How can a small protein grip a surface where oily side chains lie among charges of both signs? This site, on a Streptococcus glycosyltransferase group 2 domain protein, is built from helices, strands and loops. A binder must displace water from it and compensate the polar groups it buries.

The target sequence, which may be a single domain of the protein: MNYVVIPAYQPDNKLIKLVEKIHDKSDFKILIIDDGSSPACQKIFDKASQYATILRHEVNQGKGHALKTAFQFIKEQNSYGTVVTADADGQHKI

The starting binder, a nanobody: QVQLVESGGGLVQVGGSLRLSCVVSGSISSISLMGWYRQAPGKRREMVADIQGNRPANYAGSVKGRFTISRDNAKKTSYLQMNNVKPEDTGVYYCRLYDRGAYWGQGTQVTVSS

A model of the two together, with the target as the first chain:
């Protein structure tokens, strides 16, 4: 199973556009790590959850720890495939 | 502060059914990820099923069509309905929660006997 991992801290609607684009262009599973974002971001994650699995940190721990959480989760799935990362605020081609 | 309490494990005959429950203490969000994992002796812990929000549940291939995960957000509970159980379903079943942190339950033993 192939994954796109998106660490996210305080995201906005750019995250939604990114996940919709990935969903439309690929069969990759989308994994977002909410790295302790404020409650104001909840509606962004609610919308993104239509396309992506969301894992949440209680507090911000930084991009490195967010990626570690994602890789541990993927390993727990016994999933073997390509893993790519994308930034929550930007354009990223797979 | 968040605790997961599994119940419903025990002895079940091959081809039988068993229902596991996991109650979460504390608050959970609508987008929490609730899941069930299992570990047989000498094997790695493996995902059995998970569910998040309104999306379709995910299942391990070995349990598709036999097991069903569901959740009741009002009761803060996830359920694993195990039907047509097989000897290979024997193991310790762990509840998993991702919601502002990642949490495991202590596990409940399921033993399938012939």
């Amino acid at each position: 199973m192939n994954y796109v991992v998106i660490p996210a801290y305080q995201p906005d609607n750019k995250l939604i556009k990114l996940v919709e684009k990935i969903h439309d262009k690929s069969d990759f599973k989308i994994l977002i790590i909410d790295d302790g974002s404020s409650p104001a971001c909840q509606k962004i994650f609610d919308k993104a959850s239509q396309y992506a699995t969301i894992l949440r940190h209680e507090v911000n721990q930084g991009k490195g720890h967010a990626l570690k959480t994602a890789f541990q989760f993927i390993k727990e799935q016994n999933s073997y495939g390509t893993v790519v990362t994308a930034d929550a605020d930007g354009q990223h081609k797979i | 502060q968040v605790q997961l309490v599994e119940s419903g494990g025990g002895l079940v005959q091959v081809g039988g059914s068993l229902r596991l429950s996991c109650v979460v203490s504390g608050s959970i969000s609508s987008i929490s990820l609730m899941g069930w994992y299992r570990q047989a002796p000498g094997k790695r812990r493996e995902m059995v099923a998970d569910i998040q929000g309104n999306r379709p549940a995910n299942y391990a291939g070995s349990v598709k069509g036999r097991f069903t995960i569901s959740r009741d957000n009002a009761k803060k509970t996830s359920y694993l309905q195990m039907n047509n159980v097989k000897p290979e379903d024997t193991g310790v079943y762990y509840c998993r929660l991702y919601d502002r942190g990642a949490y495991w339950g202590q596990g409940t033993q399921v033993t399938v006997s012939s």

Every structure and binding effect here comes from computation, not measurement. Numbering runs sequentially along each chain rather than following an antibody scheme. All mutations are in the binder, whose three variable loops are CDR1, CDR2 and CDR3.

## Step 1: Position 31

In CDR1, Ile31 rests against the target's Asp46, Ile54 and Arg56. What happens with glycine in place of Ile31?

Predicted affinity hardly changes, and the starting design stays. Glycine only grazes the target's Arg56, and the binder's Gln52 loses contact with the target's Thr53, so these contacts seem to contribute little here.

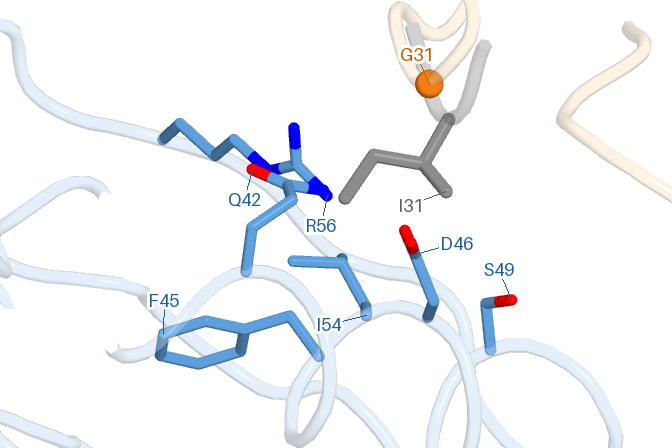
Glycine (orange) in place of Ile31 (gray), with target residues including Asp46, Ile54 and Arg56 in blue. Here and below, any dashes link polar atoms that lie close in one sampled model; the description keeps to bonds found in a majority of the models.

## Step 2: Position 55

Arg55 in CDR2 lies against the target's Ser49, Gln50 and Ala52 and hydrogen-bonds to its Thr53. How does serine in place of Arg55 fare?

It is predicted to bind about as well and is not kept. Serine hydrogen-bonds to the backbone of the target's Ser49, perhaps offsetting the lost contacts.

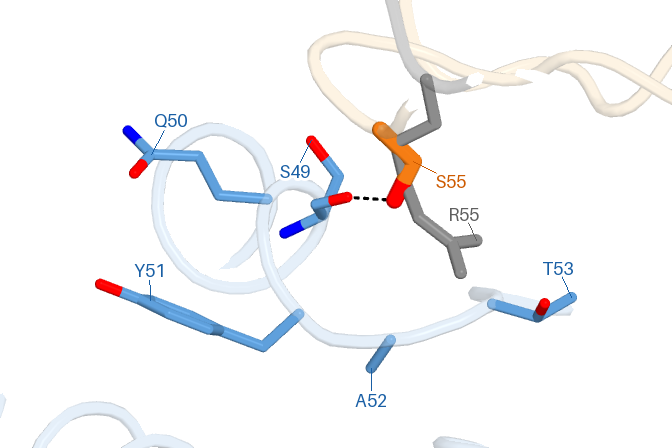
Serine in place of Arg55, beside the target's Ser49 through Thr53.

## Step 3: Position 100

Arg100 in CDR3 touches the target's Arg56 and Glu58, bringing two positive arginines close together. What does tryptophan in place of Arg100 do?

Predicted affinity stays level, so arginine remains. Tryptophan lies against the target's Arg56, His57 and Glu58. Any relief from repulsion may be canceled by the cost of accommodating the ring.

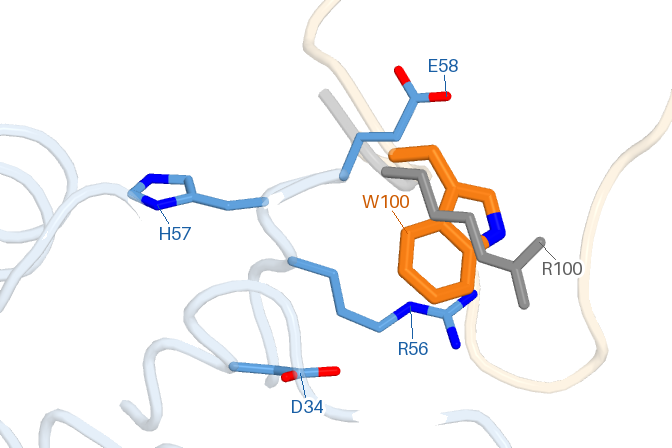
Tryptophan in place of Arg100, near the target's Arg56, His57 and Glu58.

## Step 4: Position 58

Asn58 in CDR2 hydrogen-bonds to the target's Lys29. What follows from aspartate in place of Asn58?

The variant is predicted to bind more tightly and becomes the best design so far. Aspartate forms a salt bridge with that lysine, probably adding charge attraction with little change in shape.

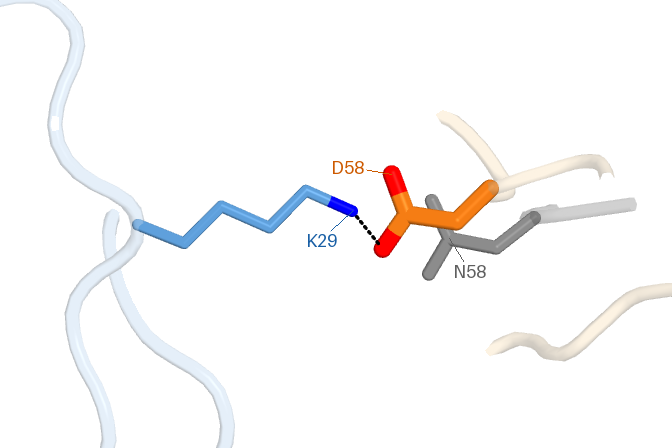
Aspartate in place of Asn58, with the target's Lys29.

## Step 5: Position 100

Arg100 still sits against the target's Arg56 and Glu58. How does the design respond to serine in place of Arg100?

Predicted affinity falls sharply, and the mutation is dropped. No reliable binding arrangement emerges, so contacts cannot explain the loss, but removing the positive charge is evidently not enough.

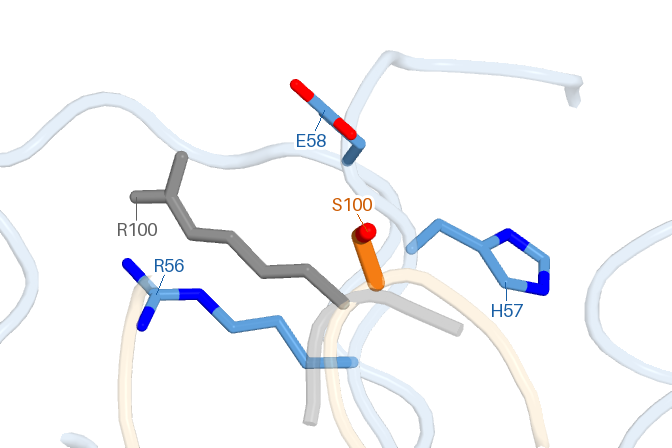
Serine in place of Arg100, overlaid on the earlier design's pose beside the target's Arg56, His57 and Glu58.

## Step 6: Positions 31, 55 and 98

Ile31 now touches the target's Phe45 and Ile54, and Arg55 its Gln50, Ala52 and Thr53. Tyr98 in CDR3 meets the target's Leu55 and Phe73 and hydrogen-bonds to its Glu76. What of serine in place of Ile31, leucine in place of Arg55 and methionine in place of Tyr98?

The combination is predicted to bind far worse and is discarded. Its placement on the target is uncertain, and no single mutation can be blamed.

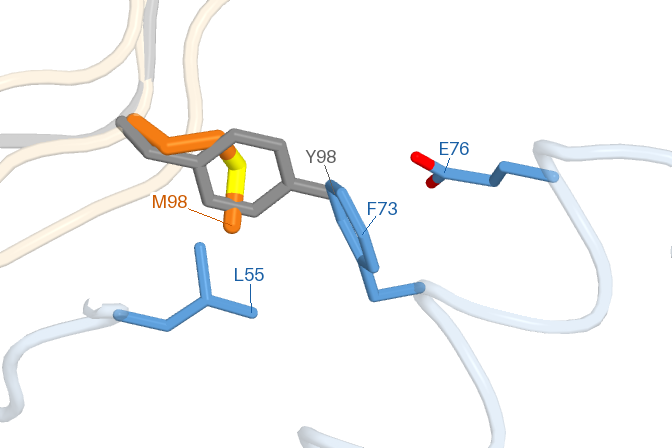
Methionine in place of Tyr98, overlaid on the earlier design's pose with the target's Leu55, Phe73 and Glu76.

## Step 7: Positions 31, 52 and 55

Gln52 in CDR2 touches the target's Thr53 and Ile54, hydrogen-bonding to the latter's backbone, while Ile31 and Arg55 make the contacts just described. What comes of glycine in place of Ile31, histidine in place of Gln52 and threonine in place of Arg55?

Binding is predicted to be much weaker, and none is kept. The complex cannot be modelled with confidence. Losing glutamine's hydrogen bond is one possible cause, but this step does not isolate it.

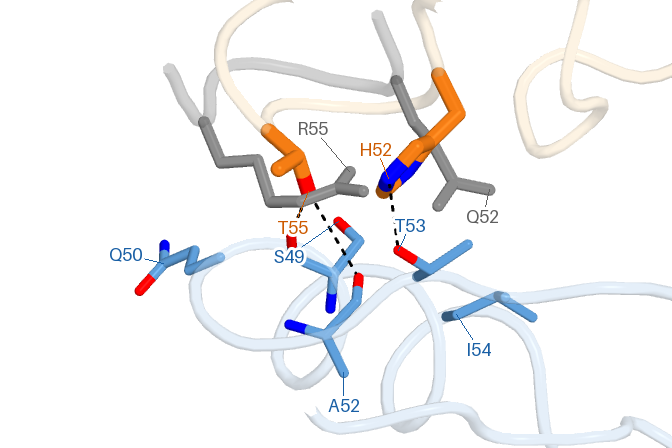
Histidine in place of Gln52 and threonine in place of Arg55, near the target's Ser49, Thr53 and Ile54.

## Step 8: Position 100

Arg100 remains beside the target's Glu58 and like-charged Arg56. What is the effect of glycine in place of Arg100?

Predicted affinity rises, and Gly100 joins Asp58 in the best design so far. Its backbone hydrogen-bonds to the backbones of the target's Arg56 and Glu58. Since serine fared badly, the likely advantage is glycine's access to backbone angles that strain other residues.

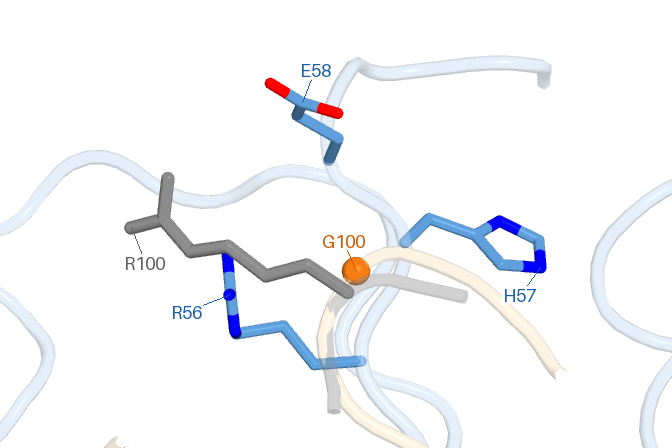
Glycine in place of Arg100, alongside the target's Arg56, His57 and Glu58.

## Step 9: Positions 31, 50 and 99

Ile31 contacts the target's Ile54, Asp50 in CDR2 brushes its Phe73, and Asp99 in CDR3 forms a salt bridge with its Arg56. How do valine in place of Ile31, tryptophan in place of Asp50 and glycine in place of Asp99 fare together?

This variant is predicted to bind much more weakly and is set aside. Without a dependable structure, a lost salt bridge and crowding by tryptophan are only guesses at the cause.

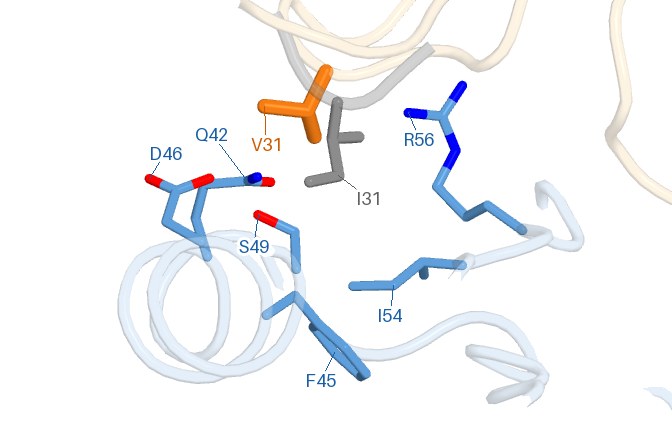
Valine in place of Ile31, near the target's Phe45, Ile54 and Arg56.

## Step 10: Positions 31, 96 and 98

Ile31 touches the target's Ile54, and Arg96 in CDR3 forms a salt bridge with its Glu76. Tyr98 hydrogen-bonds to that glutamate and meets the target's Leu55 and Phe73. What happens with leucine in place of Ile31, leucine in place of Arg96 and phenylalanine in place of Tyr98?

The design is predicted to bind better, and all three carry forward. Leu31 nestles against the target's Phe45 and Arg56, and Phe98 against its Leu55 and Thr69, while Leu96 makes no lasting contact. The target's Glu76 gains a salt bridge to the binder's framework Arg45 and a backbone hydrogen bond to the binder's Met47. The binder's Ser29 also bonds to the target's Arg56. Repacking and new polar partners may both help, but the credit cannot be divided.

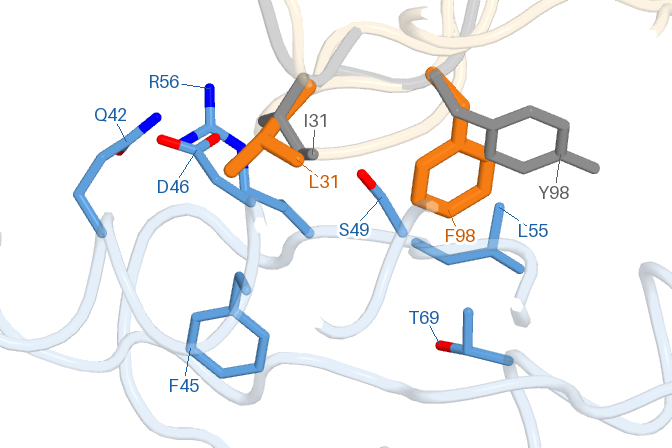
Leucine in place of Ile31 and phenylalanine in place of Tyr98, with the target's Phe45, Leu55, Arg56 and Thr69.

## Step 11: Position 98

Phe98 presses on the target's Leu55 and Thr69. What does threonine in place of Phe98 bring?

Predicted affinity falls steeply, so phenylalanine stays. The variant has no convincing placement. A small polar side chain plausibly cannot cover the surface that an aromatic ring does.

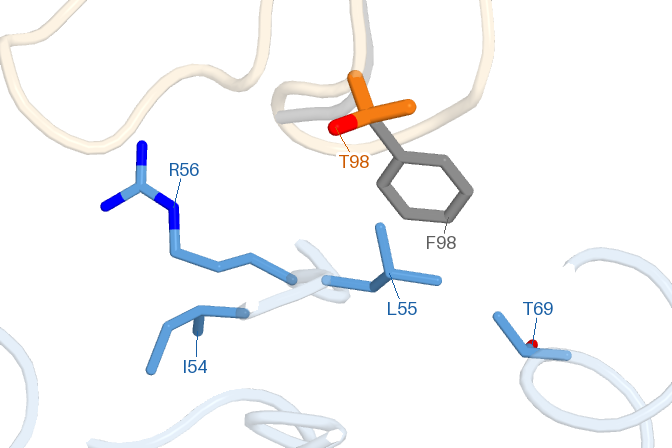
Threonine in place of Phe98, near the target's Leu55 and Thr69.

## Step 12: Position 58

Asp58 pairs with the target's Lys29. How does glycine in place of Asp58 compare?

It is predicted to bind far worse, and aspartate is retained. Glycine makes no steady contact. The binder's Arg55 rearranges, and its Ser29 and Leu31 let go of the target's Arg56, suggesting that the salt bridge steadies the wider interface.

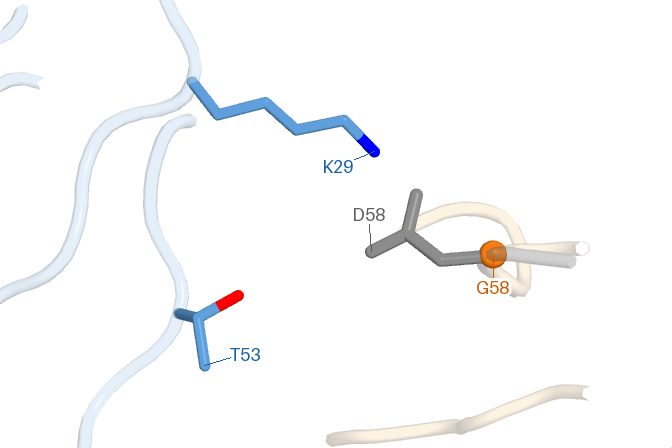
Glycine in place of Asp58, with the target's Lys29.

## Step 13: Position 29

Ser29 in CDR1 hydrogen-bonds to the target's Arg56. What results from glycine in place of Ser29?

Predicted binding is essentially unchanged, and serine stays. The contact disappears, so this hydrogen bond may be worth little more than one to water.

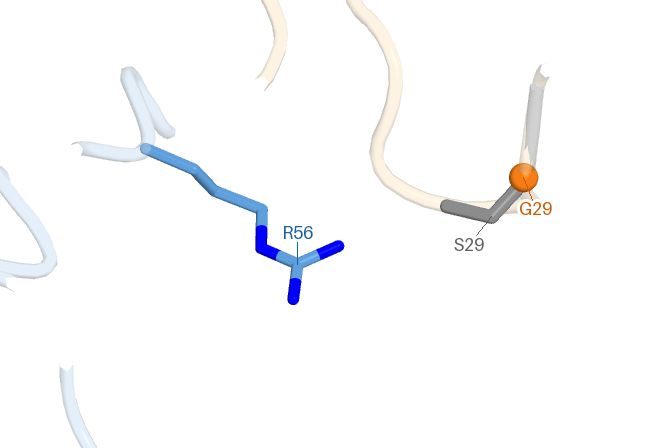
Glycine in place of Ser29, with the target's Arg56.

## Step 14: Positions 31, 33 and 98

Leu31 touches the target's Phe45 and Arg56, Leu33 in CDR1 its Thr53 and Phe73, and Phe98 its Leu55 and Thr69. What about glutamine in place of Leu31, isoleucine in place of Leu33 and valine in place of Phe98?

The variant is predicted to bind far more weakly and is dropped. It yields no trustworthy arrangement. Loss of the ring could explain this, as with threonine, though the other mutations may contribute.

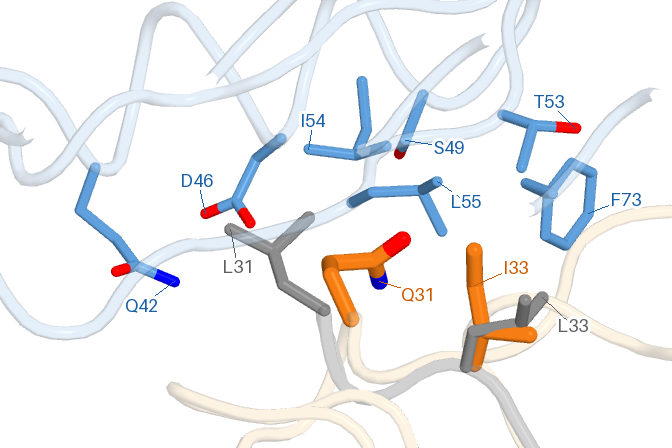
Glutamine in place of Leu31 and isoleucine in place of Leu33, overlaid on the earlier design's pose near the target's Thr53, Ile54 and Phe73.

## Step 15: Position 100

Gly100 shares a backbone hydrogen bond with the target's Arg56. Where does tyrosine in place of Gly100 lead?

Predicted affinity falls a long way, and glycine remains. Tyrosine keeps that bond and touches the target's Arg56, His57 and Glu58, with further contacts appearing elsewhere. However, the binder's Gly101 loses its own backbone bond to that arginine, hinting that the loop fits less well.

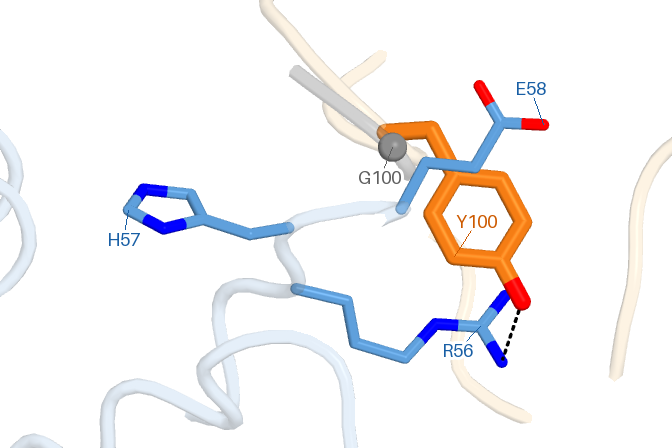
Tyrosine in place of Gly100, beside the target's Arg56, His57 and Glu58.

## Step 16: Positions 96, 99 and 100

Leu96 has no regular target partner, while Asp99 and Gly100 hold the target's Arg56 by its charge and backbone respectively. What follows from arginine in place of Leu96, serine in place of Asp99 and arginine in place of Gly100?

This design is predicted to bind worse and is not kept. Arg96 regains the target's Glu76, but the binder's Arg45 loses it. Ser99 scarcely reaches the target's Arg56, and Arg100 puts a like charge beside it. Trading attraction for repulsion there probably contributes.

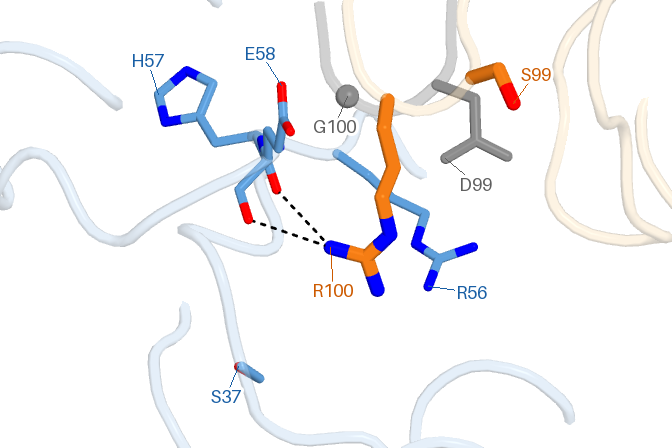
Arginine in place of Gly100 and serine in place of Asp99, near the target's Arg56, His57 and Glu58.

## Step 17: Positions 31, 98 and 100

Leu31 meets the target's Phe45 and Arg56, Phe98 its Leu55 and Thr69, and Gly100 its Arg56 backbone. How do isoleucine in place of Leu31, isoleucine in place of Phe98 and tyrosine in place of Gly100 combine?

Predicted affinity falls, leaving the best design so far unchanged. The binder shifts: Ile31 only brushes the target's Ser49, Ile98 touches its Thr53, Leu55 and Phe73, and Tyr100 reaches the target helix bearing Gln42, Phe45 and Asp46. The binder's Met47 and Gln52 lose their hydrogen bonds to the target's backbone, which may outweigh the new contacts.

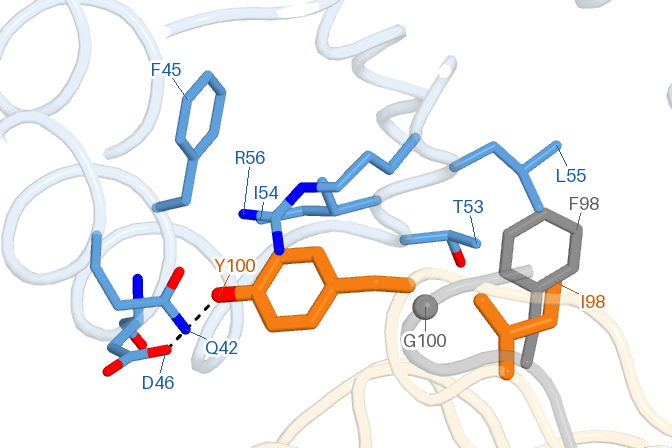
Tyrosine in place of Gly100 and isoleucine in place of Phe98, with the old binder overlaid on the new pose near the target's Phe45, Asp46, Leu55 and Arg56.

## Step 18: Positions 29, 99 and 100

Ser29, Asp99 and Gly100 all engage the target's Arg56. What happens with phenylalanine in place of Ser29, glutamate in place of Asp99 and alanine in place of Gly100?

Binding is predicted to be far weaker, and the mutations are discarded. No reliable structure shows why, although the result fits a preference for glycine at position 100.

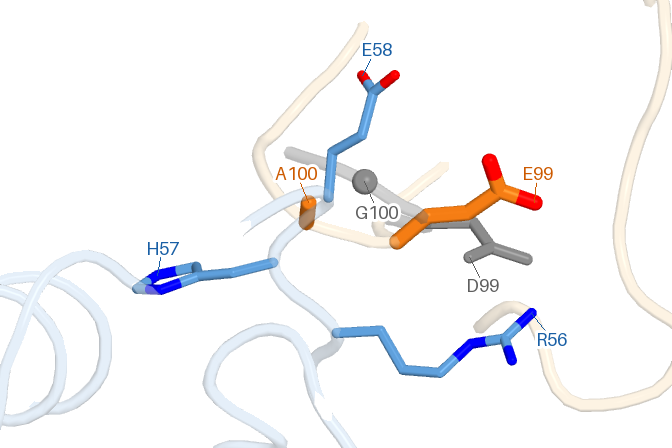
Alanine in place of Gly100 and glutamate in place of Asp99, overlaid on the earlier design's pose with the target's Arg56, His57 and Glu58.

## What the predictions favor

The best design overall comes from step 10 and is predicted to bind far better than the start. It carries Leu31, Asp58, Leu96, Phe98 and Gly100, and its interface is modelled with confidence.

Its sequence: QVQLVESGGGLVQVGGSLRLSCVVSGSISSLSLMGWYRQAPGKRREMVADIQGNRPADYAGSVKGRFTISRDNAKKTSYLQMNNVKPEDTGVYYCLLFDGGAYWGQGTQVTVSS

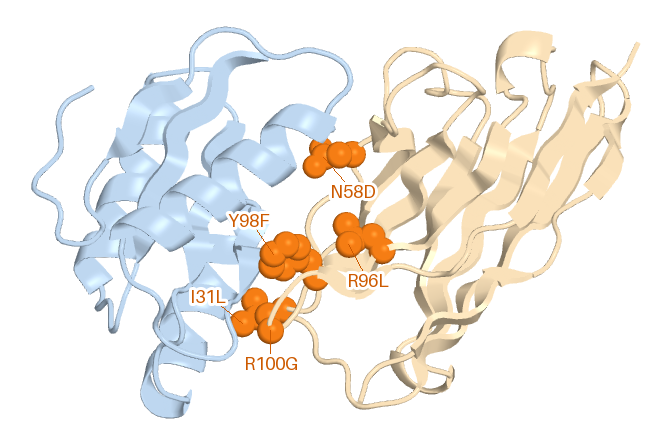
The final complex, with the target pale blue, the binder pale orange and side chains that differ from the start as orange spheres.

The predictions favor a binder that follows the target's strand from Thr53 to Arg56. Glycine at position 100 suits backbone pairing there, supported by the binder's Gly101 and Gln52. Position 98 favors an aromatic ring against the target's Leu55, and position 58 an aspartate facing its Lys29.

Other preferences are less certain because no step isolates them: leucines at positions 31 and 33 against the target's Phe45 and Phe73, Asp99 opposite its Arg56, and framework Arg45 opposite its Glu76. Binder positions 29, 31 and 55 each tolerate a smaller residue when changed alone.

The predictions argue against removing the charge at position 58, losing the ring at position 98 or adding a side chain to Gly100, even one that touches more of the target.